The target is a DUF6966 domain-containing protein from Pseudomonadota.

Target sequence: MGPKTQELVSVLDELASVLESDGNTYWSGWVLKVRARLLNSDYSGIELLLSAYGGMGSLNDVVLGQNNKDGVIEWKPEHTGLNERFTVLSSKAWELASAIKRSQ

Starting minibinder sequence: DPRDIRFKVEMEGGRVASVTKLAPEPPFPESLQELLAEMMNEALESDNVRAVFAAYRDRVIEESGDPEEAEEILQMLFKFVIDYKEAQQ

All structures and binding changes described here are computational predictions, and none has been confirmed by measurement.

The first candidate, E72F/F78Y, is predicted to associate with the target less readily than the starting design, which remains the incumbent. Both swaps lie in binder helix 3, where Glu72 hydrogen-bonds to and rests against target Trp75, and Phe78 lies against target Asp61. The variant has no reliable modelled pose. Phenylalanine cannot supply a side-chain hydrogen bond at position 72, but this pair alone does not show which swap is responsible.

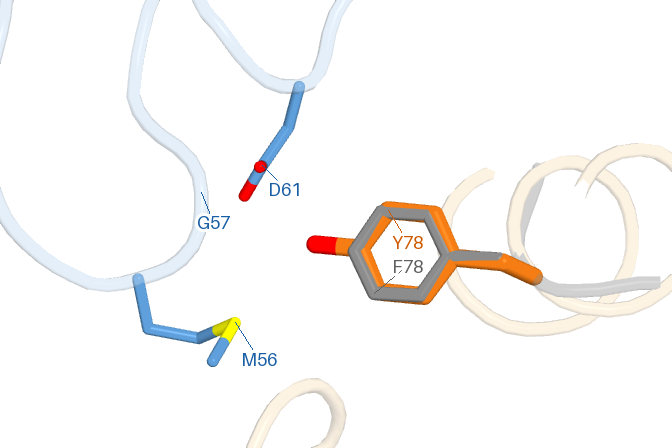
F78Y is overlaid on the incumbent's pose near target Met56, Gly57 and Asp61, with the old side chain gray, the new one orange and target residues blue. In every panel, a dashed line is a polar contact in that particular model; the text counts only contacts that most of the models share.

The predicted outcome of R50K is no real change in binding, and the incumbent stays. Arg50, in binder helix 2, forms a salt bridge with target Asp61. Lysine preserves the positive charge and the bridge, and also lies against target Met56, Gly57 and Asp61. In this background, either basic side chain appears to serve.

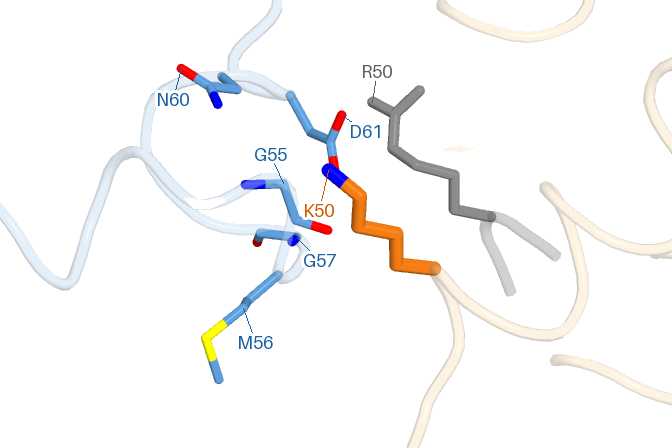
R50K is shown with target Gly55, Met56, Gly57, Asn60 and Asp61.

Predicted binding with F78K/K79Y worsens sharply. In helix 3 of the incumbent, Phe78 meets target Asp61, while Lys79 runs alongside target Val63 and Gln66. The swaps reverse the order of an aromatic and a basic side chain, and the candidate cannot be placed on the target with confidence. Disturbed packing is a plausible cause, although the two contributions cannot be separated.

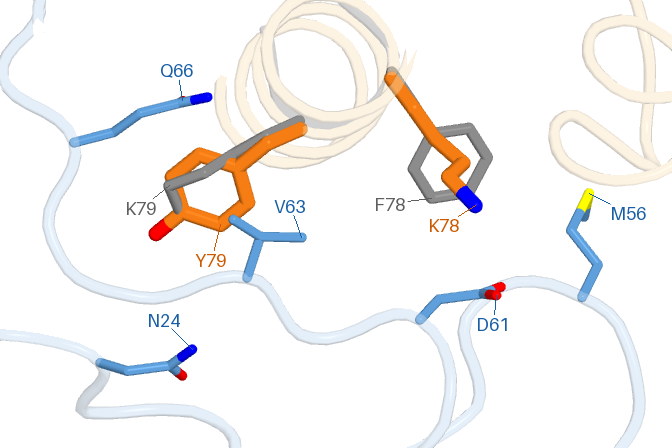
F78K/K79Y is shown with target Asn24, Met56, Asp61, Val63 and Gln66.

The F7N variant is expected to engage the target far less strongly than the incumbent does. Phe7, in binder strand 1, pairs backbone to backbone with target Ile73 and also packs against it. No dependable pose emerges with asparagine. A small polar side chain with a low preference for strands probably weakens both the hydrophobic contact and the pairing beneath it.

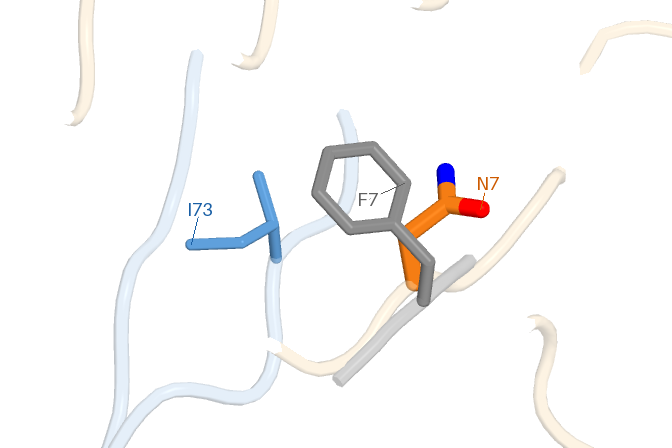
F7N is overlaid on the incumbent's pose beside target Ile73.

For R6L, the computed effect on binding is unfavorable. Arg6, in binder strand 1, lies across target Val72 and Glu74. Leucine could in principle suit the valine, but it gives up arginine's reach and its positive charge near the glutamate. That may explain the loss, although the incumbent shows no salt bridge here and the variant's placement is uncertain.

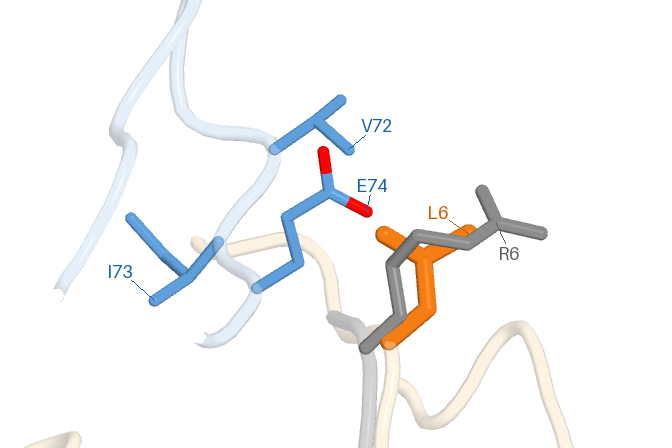
R6L is shown with target Val72, Ile73 and Glu74.

F78Y on its own is classed as affinity-neutral in the prediction and is not carried forward. Tyrosine keeps the contact between binder helix 3 and target Asp61 and adds a hydrogen bond to that residue, with no evident benefit. This result suggests that the earlier loss with E72F/F78Y comes from E72F, either alone or in combination with the tyrosine.

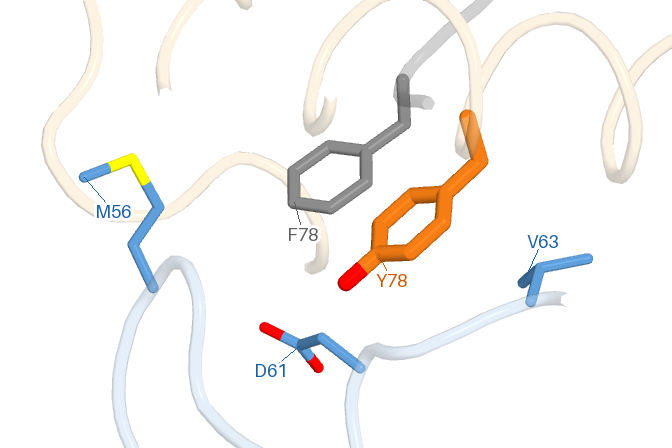
F78Y is shown with target Met56, Asp61 and Val63.

The F7Y/Q75W candidate is modelled as associating less readily than the incumbent. Before the swaps, binder Phe7 in strand 1 contacts target Ile73, and binder Gln75 in helix 3 contacts target Val63. The new contacts cannot be assigned reliably. A hydroxyl beside the isoleucine or a bulky indole beside the valine could each be costly, and neither swap is isolated.

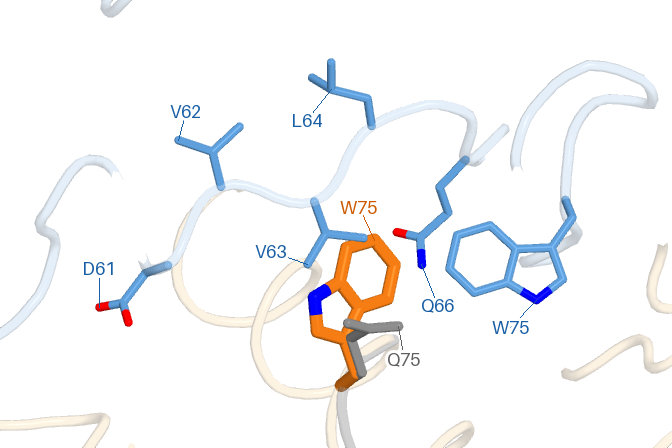
Q75W is overlaid on the incumbent's pose near target Asp61, Val62, Val63, Leu64, Gln66 and Trp75.

The computed outcome of R50L is a loss of binding. Leucine is short and uncharged, so it cannot reproduce the salt bridge from Arg50 in binder helix 2 to target Asp61, and no convincing bound arrangement is found. Set beside the tolerance of lysine, this points to a need for positive charge at the position.

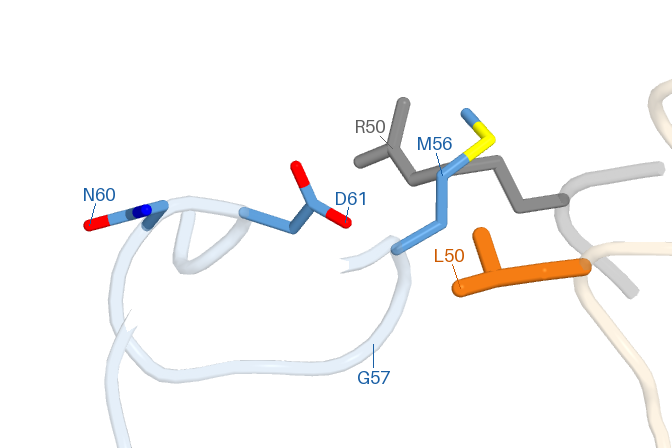
R50L is shown with target Met56, Gly57, Asn60 and Asp61.

Predicted binding with D4N holds, leaving the incumbent in place. Asp4 sits in a binder loop just before strand 1 and has no persistent contact with the target. Asparagine only grazes target Glu74. Removing a negative charge near that glutamate seems to matter little, presumably because the position is peripheral.

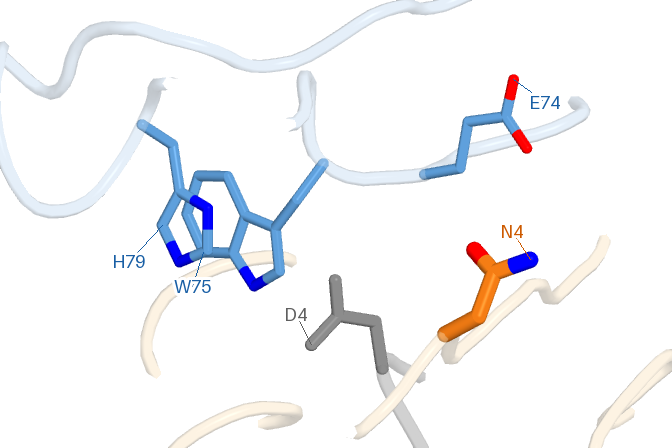
D4N is shown with target Glu74, Trp75 and His79.

The R50M variant is predicted to engage the target less strongly than the incumbent does. Methionine offers binder helix 2 a long, flexible side chain, but it has no charge with which to replace the bridge to target Asp61. As with leucine, the pose is unresolved. Length and flexibility apparently do not substitute for the ion pair.

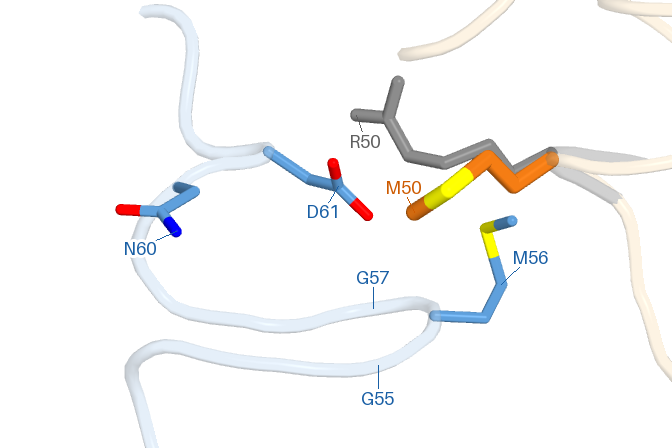
R50M is overlaid on the incumbent's pose near target Gly55, Met56, Gly57, Asn60 and Asp61.

For I5K, the modelled effect on binding is strongly unfavorable. Ile5, in the binder loop leading into strand 1, makes only glancing contact with target Ile73, Glu74 and Trp75, and the lysine variant has no trustworthy pose. Such light contacts do not explain so large a loss. The isoleucine may help to hold the binder's own strand in position.

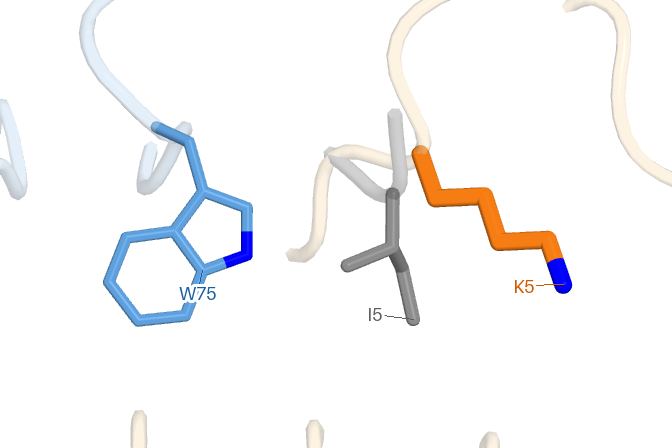
I5K is overlaid on the incumbent's pose near target Trp75.

F7I/F78N is classed as affinity-enhancing in the prediction and becomes the incumbent. In binder strand 1, Ile7 retains both the backbone hydrogen bonding and the packing with target Ile73. In helix 3, Asn78 loses the contact that phenylalanine makes with target Asp61. Elsewhere, binder Lys79 gains contact with target Trp75, and binder Lys8 loses contact with target Gly71. A β-branched hydrophobic residue suits a strand, but this candidate alone cannot assign the gain to either swap.

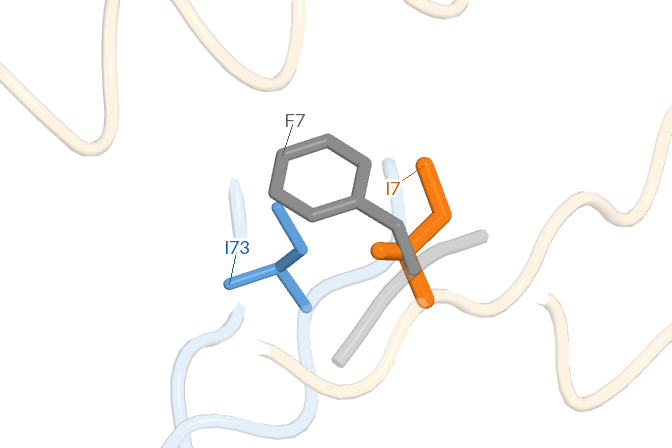
F7I is shown with target Ile73.

With E86R added, the binder is predicted to associate more readily than the incumbent, and the swap is carried forward. Glu86, toward the end of binder helix 3, only brushes target Gly57. Arginine donates a hydrogen bond to that glycine's backbone and settles against target Tyr26, while binder Arg50 gains a hydrogen bond to the backbone of target Asp61. The benefit plausibly arises because a guanidinium group suits a backbone carbonyl and an aromatic ring better than a carboxylate does.

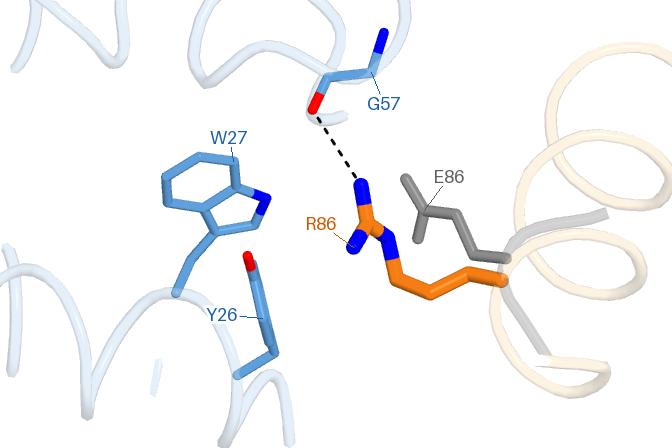
E86R is shown with target Tyr26, Trp27 and Gly57.

The predicted outcome of N78F is a gain in binding, making this candidate the incumbent. Asn78 in binder helix 3 has no lasting target contact, whereas the restored phenylalanine covers target Asp61 and Val63. Binder Gln75 now reaches target Trp75, binder Lys85 reaches target Met56, and the hydrogen bond from binder Arg50 shifts from the backbone of target Asp61 to that of Asn60. Contacts from binder Asn48 to target Met56 and from binder Lys79 to target Trp75 are lost. The ring probably fills space that asparagine leaves open. By inference, the earlier gain with F7I/F78N comes from F7I, although the backgrounds differ.

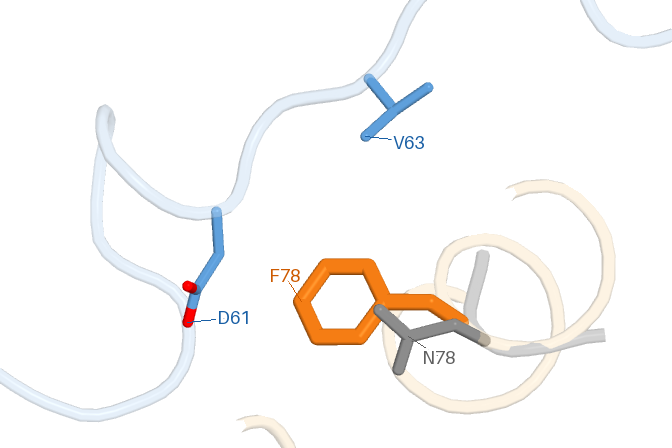
N78F is shown with target Asp61 and Val63.

Computed binding with R3D holds, and the swap is not retained. Position 3 lies in the binder's N-terminal loop, where neither arginine nor aspartate makes a stable contact with the target. Tolerance of a full charge reversal is consistent with a side chain outside the interface.

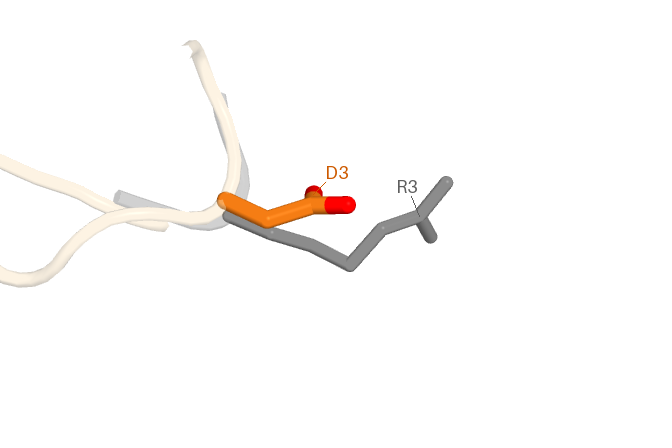
R3D is shown with no target residue close enough to be drawn.

The E72S variant is expected to engage the target about as strongly as the incumbent, which is kept. Serine in binder helix 3 preserves the hydrogen bond to target Trp75 but gives up glutamate's packing against it. Binder Arg6 shifts from target Glu74 to Val72, and binder Lys8 loses contact with that valine. Together with the result for E72F/F78Y, this suggests that hydrogen bonding matters more at position 72 than size or charge.

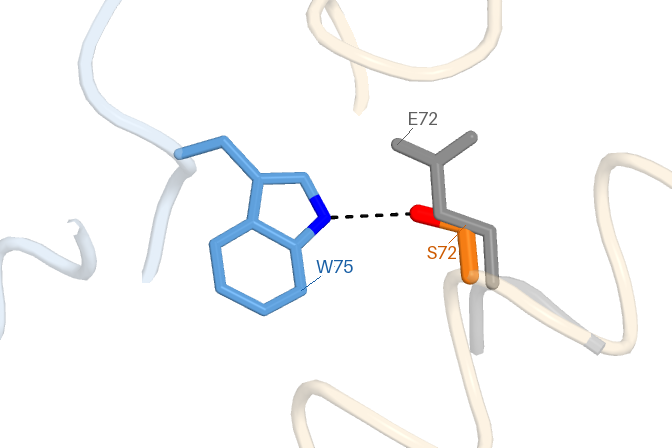
E72S is shown with target Trp75.

For R50K on the present incumbent, the predicted effect on binding is unfavorable. Arg50 in binder helix 2 now combines its salt bridge to target Asp61 with a hydrogen bond to the backbone of target Asn60, and lysine keeps only the bridge. The same swap is neutral in the starting design, where arginine lacks that backbone bond. Arginine's ability to serve both partners at once probably accounts for the difference.

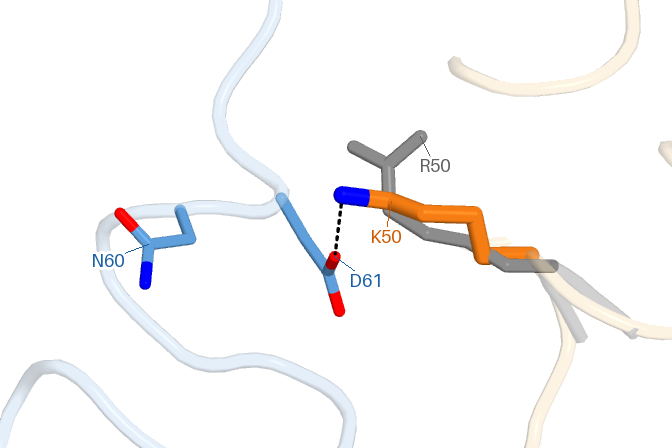
R50K is shown with target Asn60 and Asp61.

The best design overall carries F7I/E86R, with position 78 returned to its original phenylalanine. It is predicted to bind far better than the starting design, and its interface is modelled with confidence.

Final minibinder sequence: DPRDIRIKVEMEGGRVASVTKLAPEPPFPESLQELLAEMMNEALESDNVRAVFAAYRDRVIEESGDPEEAEEILQMLFKFVIDYKRAQQ

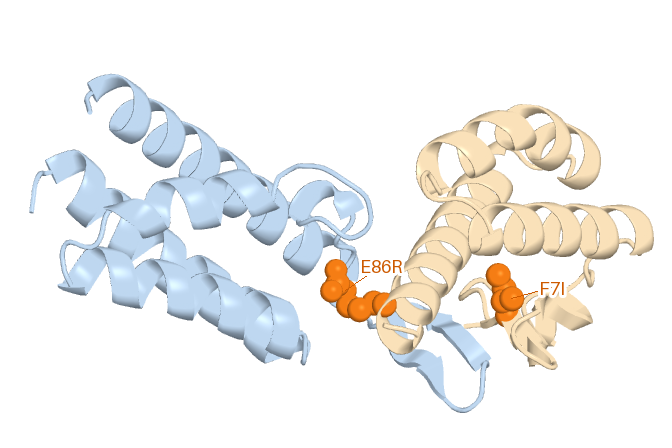
The whole final complex is shown with the target in pale blue, the binder in pale orange and the side chains changed by F7I/E86R as orange spheres.

The predictions favor a binder that pairs a strand with the target strand around Ile73. Binder Ile7 and Val9 form backbone hydrogen bonds with target Ile73 and Gly71, respectively, and binder Lys8 bonds to the backbone of target Asp70. Binder position 7 appears to need a hydrophobic side chain, with isoleucine the best supported and asparagine strongly disfavored. Nearby on the binder, arginine is preferred to leucine at position 6, and isoleucine is much preferred to lysine at position 5. Binder Leu22 contacts target Val72, and binder Met76 and Phe80 contact target Ile73, although no swap tests these positions.

On the binder's helices, the predictions favor a positive charge at position 50 facing target Asp61, preferably arginine, which can also reach the backbone of target Asn60. Binder position 78 suits an aromatic ring against target Asp61 and Val63, and position 86 suits arginine against target Tyr26 and Gly57. Binder position 72 accepts glutamate or serine as a hydrogen-bond partner for target Trp75. Binder Gln75 and Lys79 flank target Val63, while binder Val49, Ile82 and Lys85 gather around target Met56.

The predictions argue against uncharged hydrophobic residues at binder position 50, asparagine at position 78 and, less directly, phenylalanine at position 72. They also disfavor F78K/K79Y and F7Y/Q75W as pairs, without identifying the costly member of either. The charge changes tried at binder positions 3 and 4 offer no predicted advantage.